Interviewer: The target is a ubiquitin-like domain-containing protein from Eumetazoa: MADEDAEDSTEFEGLSHSEAMSIFRKELSKVMQDPLLVGLPSEPTVEEITAQLALEHGLAIMVNVRQQDKMATILPVVVVQDATVLDLKKAIQRHITLKQTREGGATYISWKYVWRTFWLMFEGQKLSDDHKSLKEYGISSRDEVTFAKRLKRK

The starting minibinder is: MSFKERLRELLSNPGYRVSDLMALFREEFEEIKRSGDRSEAIELLAIMYIFFKSGDIRDVIEIFR

Predicted complex (target, then binder):
Amino acid sequence: MADEDAEDSTEFEGLSHSEAMSIFRKELSKVMQDPLLVGLPSEPTVEEITAQLALEHGLAIMVNVRQQDKMATILPVVVVQDATVLDLKKAIQRHITLKQTREGGATYISWKYVWRTFWLMFEGQKLSDDHKSLKEYGISSRDEVTFAKRLKRK
Amino acid sequence: MSFKERLRELLSNPGYRVSDLMALFREEFEEIKRSGDRSEAIELLAIMYIFFKSGDIRDVIEIFR
Repeated sequence: MADEDAEDSTEFEGLSHSEAMSIFRKELSKVMQDPLLVGLPSEPTVEEITAQLALEHGLAIMVNVRQQDKMATILPVVVVQDATVLDLKKAIQRHITLKQTREGGATYISWKYVWRTFWLMFEGQKLSDDHKSLKEYGISSRDEVTFAKRLKRK
Repeated sequence: MSFKERLRELLSNPGYRVSDLMALFREEFEEIKRSGDRSEAIELLAIMYIFFKSGDIRDVIEIFR
């Protein structure tokens, strides 16, 4: 049956699974520390690892997204080769949310408000069609995309 | 036999042991360090992370497709 679910106690109970995970985590840490894996965060998500793999295989591009904050922070956002503007918007959202979580931020972000308020811009072009690919706008890997505020009407 | 084939074979055995799996990962990583292939290192890391989260061969197969 589920022999791998059999729990061995060490000292006080159930540590067979816990002990195995500790050993696995130790081996994983050794791999993560190797110079071949430089540039990954210390606690990467599965999504981040998958994105890096896609970049290594040429199945993704990295778009540098400049934020509208005082520091003009550049977010290296990864999307598939055939990404649309909508895909990029979703990737930006995931990237910023994860960054805030890691930095201890609790700021609520209404992405509906963000996308109604701002255009994404590339070389003076508004990325106005969510269904067009980034390639159709001439965006390649490592190109920079910025935010520009839309003109509001009452 | 390639690492991916060895992994698939091991995980298809209903009686596989975690220690066998760890040995396979360690052996592959030592080989990757000798070759210096970053892409292979990232692939191994991805496999280890998926296994760590699920322990299910189907999730590992999804990485390879």

Designer: All structures and outcomes here come from comparing computed predictions, not from measurements.

Interviewer: The first variant changes the binder's Phe25 to Tyr, Lys33 to Gln and Met48 to Val. In helix 2, Phe25 touches target Phe24 and Lys33 touches target Asp34. In helix 3, Met48 meets target Phe24, Leu28 and Val31.

Designer: It comes out behind in the prediction, with no reliable placement on the target. Valine may be too short for that hydrophobic patch, but its effect isn't isolated.

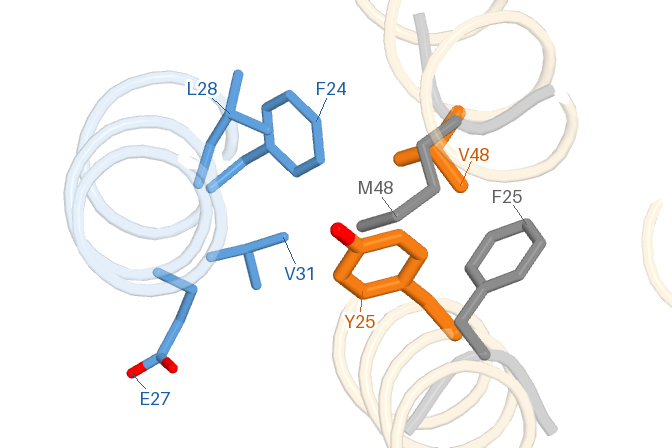
Binder Met48 to Val and Phe25 to Tyr near target Phe24 and Val31, with old side chains gray, new ones orange and target residues blue. Dashes in these pictures mark polar contacts in a single prediction; the discussion ignores those that don't recur across predictions.

Interviewer: What about Phe29 to Tyr, Met48 to Ile and Tyr49 to Leu? Phe29 rests on target Val31 and Asp34, and Tyr49 on target Leu28, Pro44 and Ile49.

Designer: That is predicted to be damaging. The complex is too uncertain to show why.

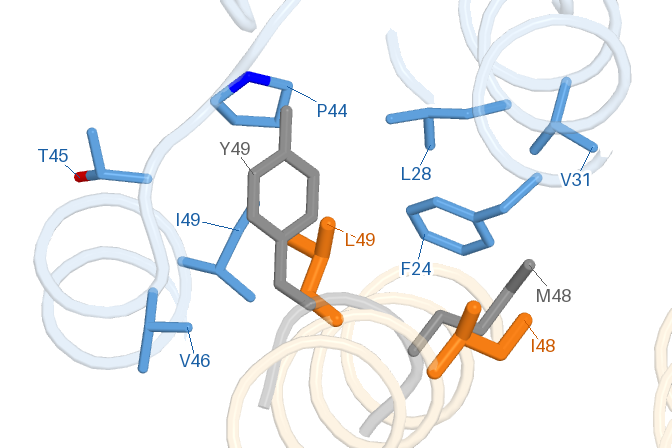
Binder Tyr49 to Leu and Met48 to Ile near target Phe24, Leu28 and Ile49.

Interviewer: And Phe29 to Lys, Ile42 to Leu, Leu45 to Gln and Tyr49 to Ile? Ile42 contacts target Leu37, Gln52, Leu53 and Glu56, while Leu45 sits among target Leu28, Met32, Leu37 and Ile49.

Designer: This variant comes out behind, without a dependable binding position. Polar side chains at 29 and 45 may suit their greasy surroundings poorly.

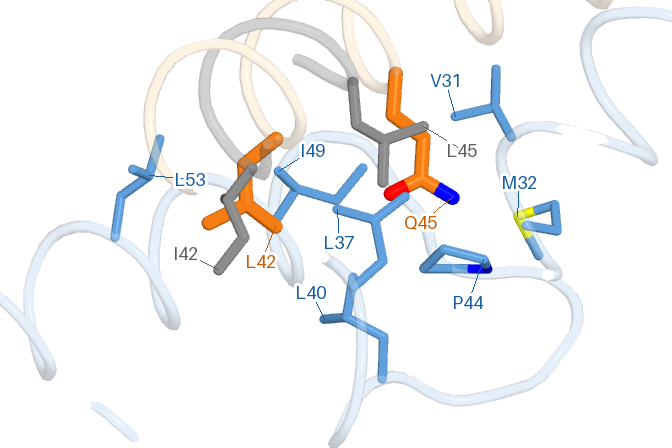
Binder Ile42 to Leu and Leu45 to Gln near target Met32, Leu37 and Leu53.

Interviewer: Next come Ala41 to Lys, Ile42 to Met and Phe51 to Leu. Ala41 faces target Leu36 and Leu37, and Phe51 leans on target Phe24.

Designer: The prediction puts it behind and leaves the docking unsettled. A charge beside those leucines is one possible cause.

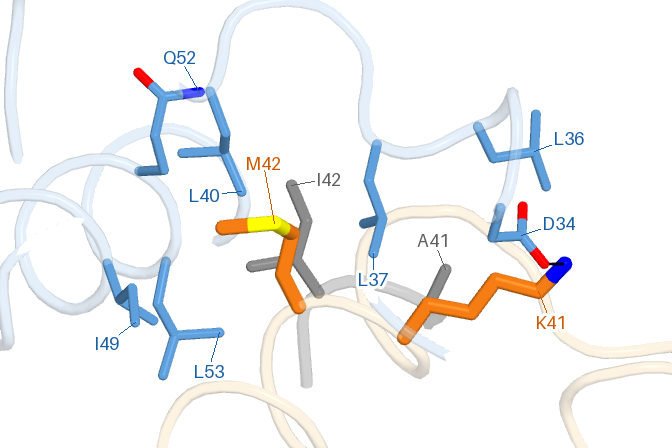
Binder Ile42 to Met and Ala41 to Lys near target Leu36, Leu37 and Leu53.

Interviewer: How does Ala46 to Lys fare alone? This helix 3 alanine only grazes target Ile49.

Designer: It comes out ahead and becomes the reference, the design that later variants build on and are compared with. Lys46 lies against target Ile49, so its long hydrocarbon stem probably supplies packing that a methyl group cannot.

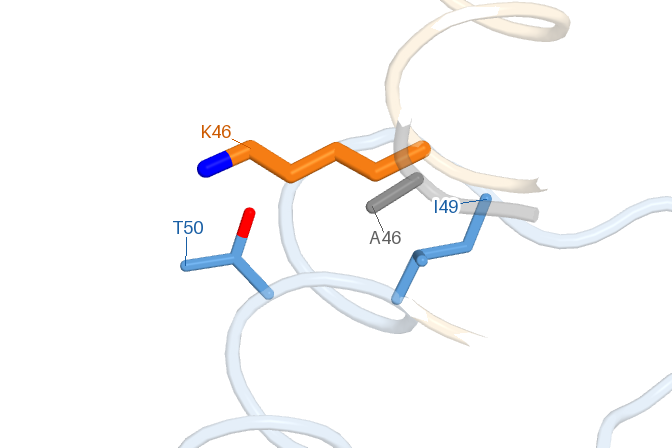
Binder Ala46 to Lys near target Ile49 and Thr50.

Interviewer: Now take Lys33 to Tyr, Gly36 to Tyr, Lys46 to Phe and Met48 to Val. Gly36, in a loop, brushes target Leu36.

Designer: The set is predicted to be severely damaging, and no trustworthy arrangement emerges. Giving up Lys46, shortening Met48 or stiffening the loop could each contribute.

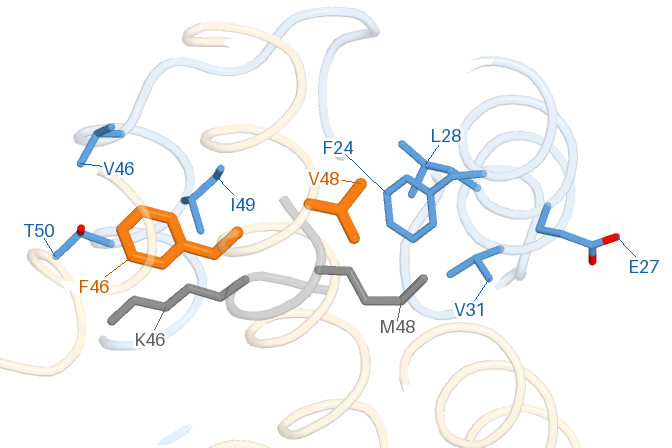
Binder Lys46 to Phe and Met48 to Val near target Phe24, Leu28 and Ile49.

Interviewer: What about just Leu45 to Ala? In the reference, the leucine touches target Met32, Leu37 and Ile49.

Designer: It is predicted to be tolerated, about level with the reference, which keeps leucine. Alanine only skims those residues, suggesting that bulk here is dispensable in this design.

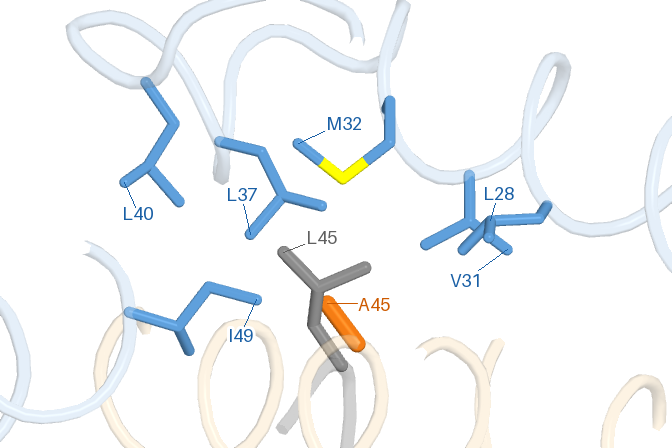
Binder Leu45 to Ala near target Met32, Leu37 and Ile49.

Interviewer: Consider Glu28 to Tyr, Arg38 to Glu, Ile42 to Phe and Phe51 to Leu. Glu28 has no consistent partner. Arg38, in helix 3, hydrogen-bonds to the backbone of target Leu36 and Val38 and forms a salt bridge with target Glu56.

Designer: That comes out far behind, with no convincing placement. Glutamate cannot donate those hydrogen bonds and would probably repel target Glu56, though the other substitutions may share the blame.

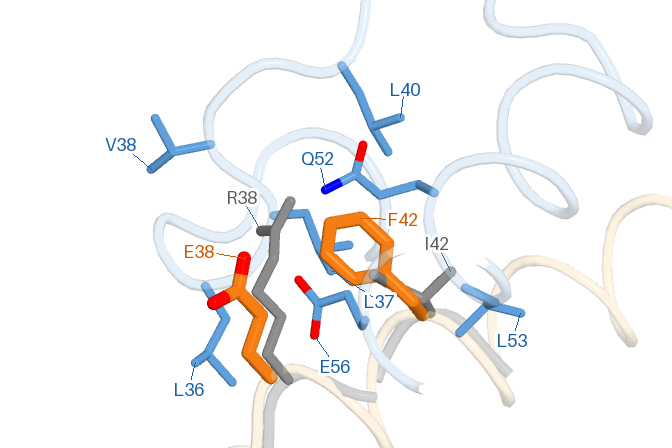
Binder Ile42 to Phe and Arg38 to Glu near target Leu36, Val38, Leu53 and Glu56.

Interviewer: And Ser19 to Arg, Ile32 to Asn, Ala41 to Ile and Phe52 to Trp? Ser19 meets target Phe12, Ile32 grazes target Leu36, and Phe52 nestles against target Met21, Phe24, Arg25 and Leu28.

Designer: Together they are predicted to be damaging. Arg19 loses target Phe12, Trp52 loses target Met21, and Leu45 slips off target Leu37. The larger side chains may prevent a close fit.

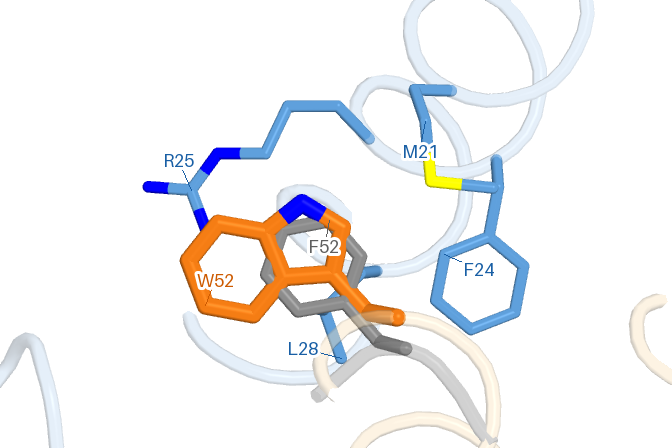
Binder Phe52 to Trp near target Met21, Phe24, Arg25 and Leu28.

Interviewer: What of Ser19 to Leu, Arg38 to Trp, Tyr49 to Phe and Phe52 to Tyr, starting from the contacts already described?

Designer: The variant falls far behind in the prediction, and its contacts are unresolved. Tryptophan cannot replace arginine's salt bridge, which may be part of the cost.

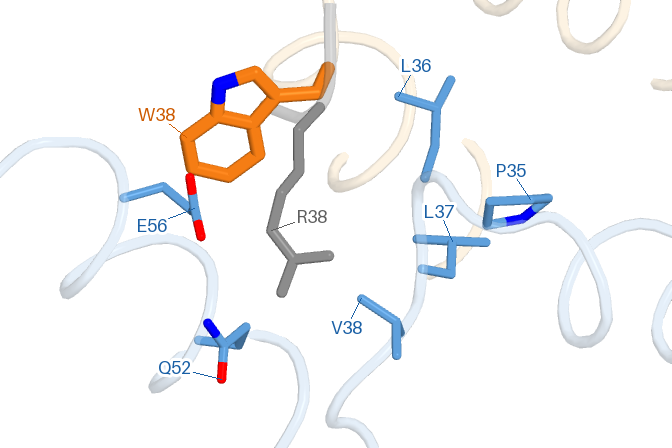
Binder Arg38 to Trp, overlaid on the reference's pose, near target Leu36, Val38 and Glu56.

Interviewer: Next are Met22 to Lys, Lys46 to Ala, Tyr49 to Leu and Phe51 to Leu. Met22, in helix 2, touches target Phe24 and Glu27.

Designer: It comes out behind. Lys22 and Ala46 keep their positions' partners, but Leu49 loses target Pro44, Leu51 loses target Phe24, and Arg38 packs less against target Glu56. Thinner packing is a plausible explanation.

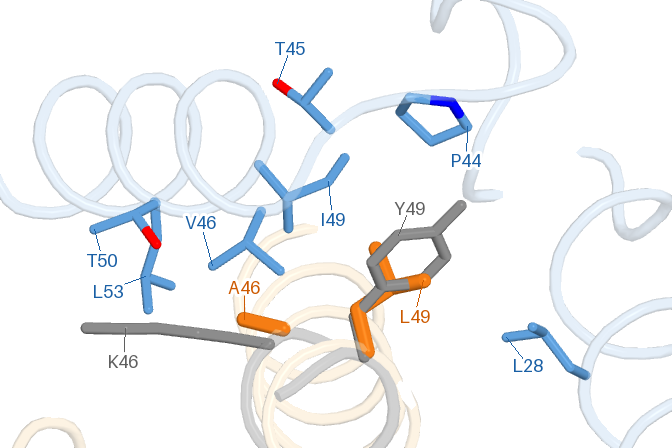
Binder Tyr49 to Leu and Lys46 to Ala near target Leu28, Pro44 and Ile49.

Interviewer: How about Met22 to Ile, Ala23 to Leu, Tyr49 to Leu and Gly55 to Gln? Ala23 has no regular contact, and Gly55 just reaches target His17 and Met21.

Designer: This is predicted to be advantageous, and all four carry forward. Ile22 meets target Phe12, Ile23 and Phe24, and Leu23 meets target Asp8 and Phe12. Leu49 shifts to target Thr45 and Val46, Gln55 and Val18 settle on target Met21, and Arg26 forms a salt bridge with target Glu11. Broader hydrophobic coverage probably helps, but no single substitution earns the credit.

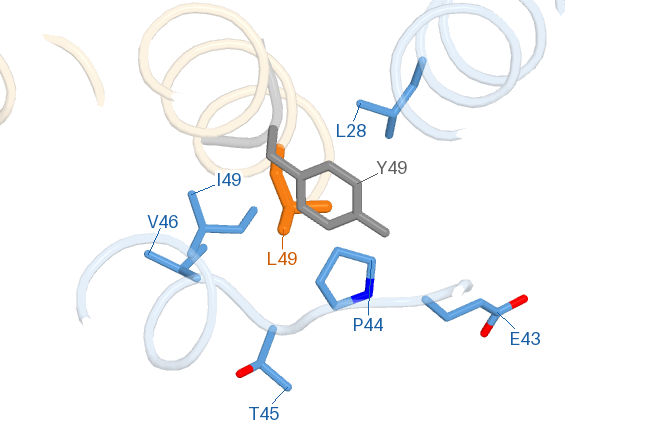
Binder Tyr49 to Leu near target Pro44, Thr45 and Val46.

Interviewer: From there, what about Phe29 to Val, Arg38 to Ile, Ile42 to Leu and Leu49 to Val? Ile42 now rests only on target Leu53, while Phe29 and Arg38 retain their partners.

Designer: The prediction places it far behind. Leu42 gains contacts, but Ile38 lacks the hydrogen bonds and salt bridge, Val29 moves to target Lys30, and Val49 to target Ile49. Losing the polar anchor likely matters.

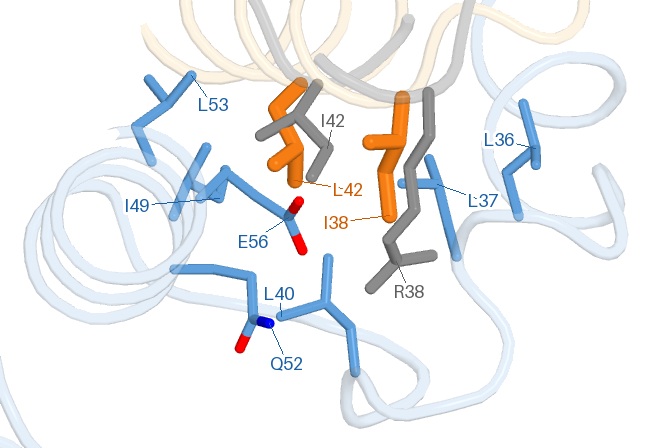
Binder Ile42 to Leu and Arg38 to Ile near target Leu36, Leu53 and Glu56.

Interviewer: Suppose Ile42 to Leu comes with Glu43 to Lys and Phe51 to Tyr. Glu43 skims target Leu53, and Phe51 touches target Met21 and Phe24.

Designer: That comes out ahead and becomes the reference. Leu42 fits among target Leu37, Leu40, Ile49, Gln52 and Leu53, Lys43 lies on target Leu53, and Tyr51 keeps the ring's partners, though Lys46 leaves target Ile49. Leucine's shape may suit the pocket, and lysine this acidic target, but their effects aren't separated.

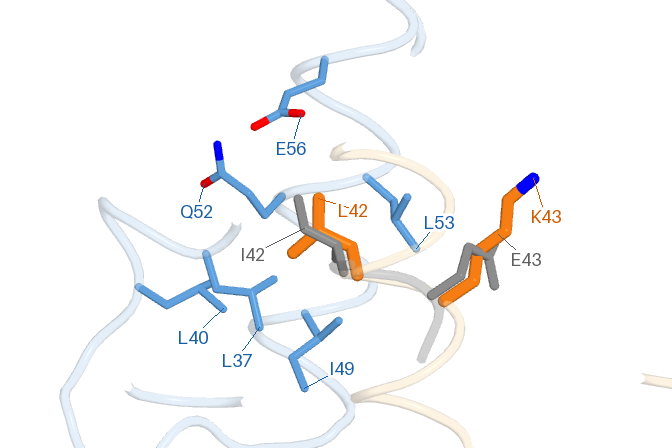
Binder Ile42 to Leu and Glu43 to Lys near target Leu37, Leu40 and Leu53.

Interviewer: Then Ala41 to Met, Lys53 to Glu and Gln55 to Ile? Ala41 still faces target Leu36 and Leu37, and Lys53 has no stable partner. Gln55 hydrogen-bonds to target His17 and touches target Met21.

Designer: They are predicted to be tolerated, with no real change, so the reference stays. Met41 adds target Val31 and Asp34 while Ile55 disengages, so gains and losses may cancel.

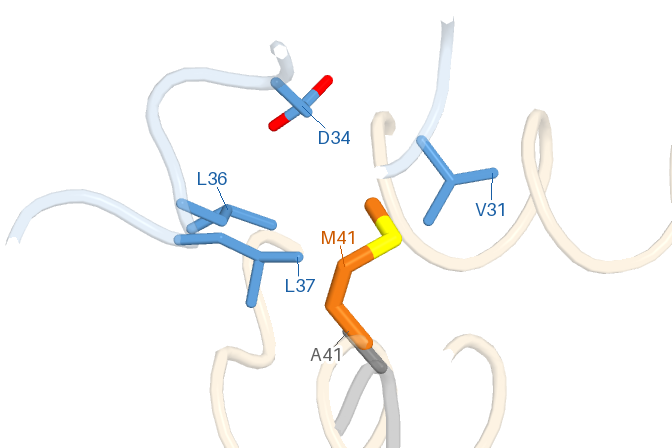
Binder Ala41 to Met near target Val31, Asp34, Leu36 and Leu37.

Interviewer: What happens with Leu23 to Phe, Leu45 to His and Lys46 to Glu? Leu23 touches target Phe12, and Leu45 target Val31, Met32, Leu37 and Ile49. Lys46 lies on target Val46 and hydrogen-bonds to target Thr50.

Designer: The combination is predicted to be damaging. Phe23 moves to target Asp8, and Glu46 keeps the hydrogen bond but shifts to target Ile49. His45 retains its neighbours and adds target Pro44, yet burying a polar ring there may be costly.

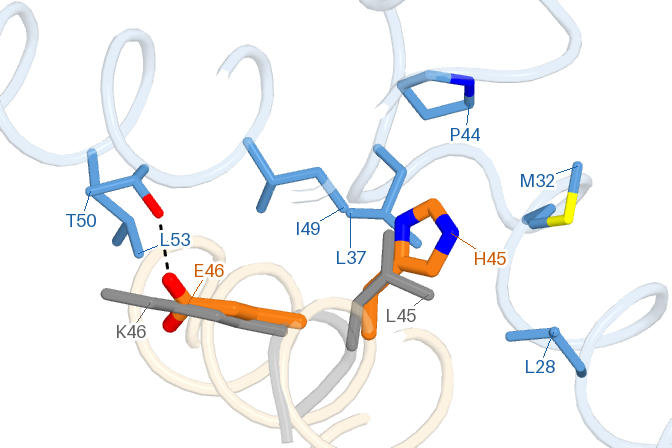
Binder Leu45 to His and Lys46 to Glu near target Met32, Ile49 and Thr50.

Interviewer: And Leu21 to Met, Arg38 to His and Leu45 to Val? Unlike the other two, Leu21 makes no lasting target contact.

Designer: It comes out behind. His38 hydrogen-bonds to target Glu56 but loses the salt bridge and backbone bonds, while Val45 loses target Val31. Since alanine was tolerated at 45 in an earlier reference, arginine's loss seems the likelier cause.

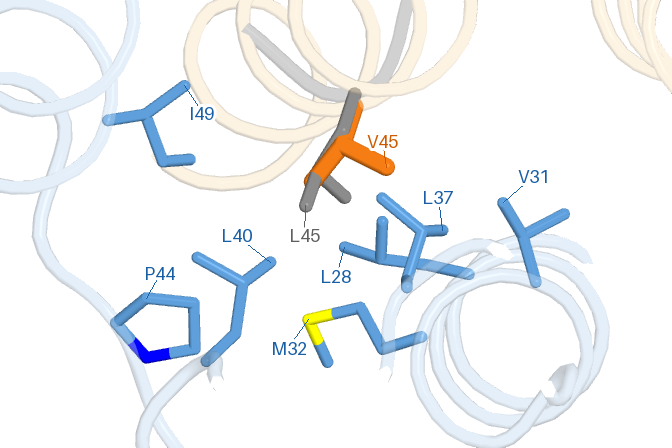
Binder Leu45 to Val near target Val31, Met32, Leu37 and Ile49.

Interviewer: How about Arg17 to Glu, Leu23 to Phe, Leu42 to Val and Leu49 to Phe? Arg17 is an unengaged loop residue, Leu23 and Leu42 sit as before, and Leu49 touches target Thr45 and Val46.

Designer: This is predicted to be strongly damaging. Val42 loses target Leu40 and Ile49. Phe49 adds target Leu28, Pro44 and Ile49, but Lys46 leaves target Val46. An underfilled pocket at 42 and crowding at 49 could both contribute.

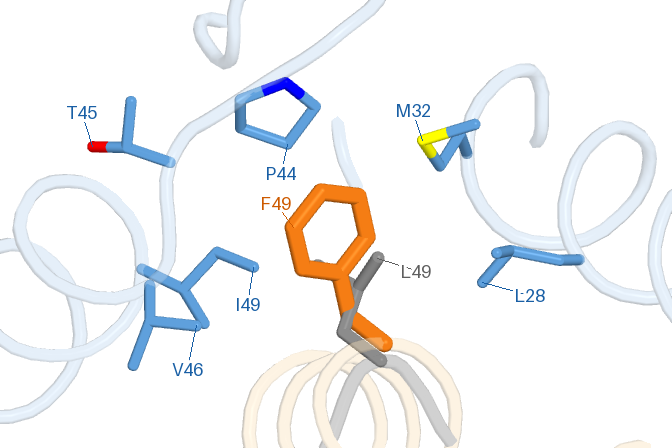
Binder Leu49 to Phe near target Leu28, Pro44, Val46 and Ile49.

Interviewer: Which design is best overall?

Designer: The one carrying Met22 to Ile, Ala23 to Leu, Ile42 to Leu, Glu43 to Lys, Ala46 to Lys, Tyr49 to Leu, Phe51 to Tyr and Gly55 to Gln. It comes out far ahead of the start, with a confidently predicted interface: MSFKERLRELLSNPGYRVSDLILLFREEFEEIKRSGDRSEALKLLKIMLIYFKSQDIRDVIEIFR

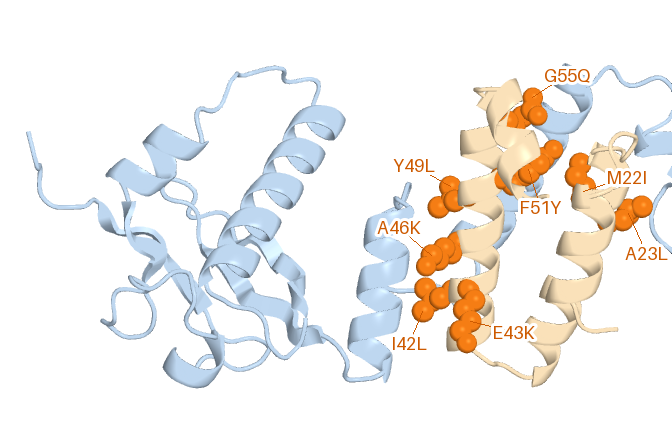
The whole final complex, with the target pale blue, the binder pale orange and side chains that differ from the start as orange spheres.

Interviewer: So what does this target want from a binder?

Designer: The predictions favor a broad hydrophobic face with polar anchors at its edges. On helix 3, that means Leu42 between target Leu37 and Leu53, Leu49 against target Val46, and Met48 plus aromatic rings at 51 and 52 around target Phe24. On helix 2, Ile22 and Leu23 cover target Phe12, and Phe29 covers target Val31. Arg38 supplies backbone hydrogen bonds and a salt bridge to target Glu56, while Lys46, the only gain shown in isolation, offers a long stem and a polar tip.

Variants fall behind when they replace Arg38, put a beta-branched residue at 48, remove the ring at 51 or make 45 polar, although alanine is tolerated there. Those cautions come from combined substitutions, so each remains an inference.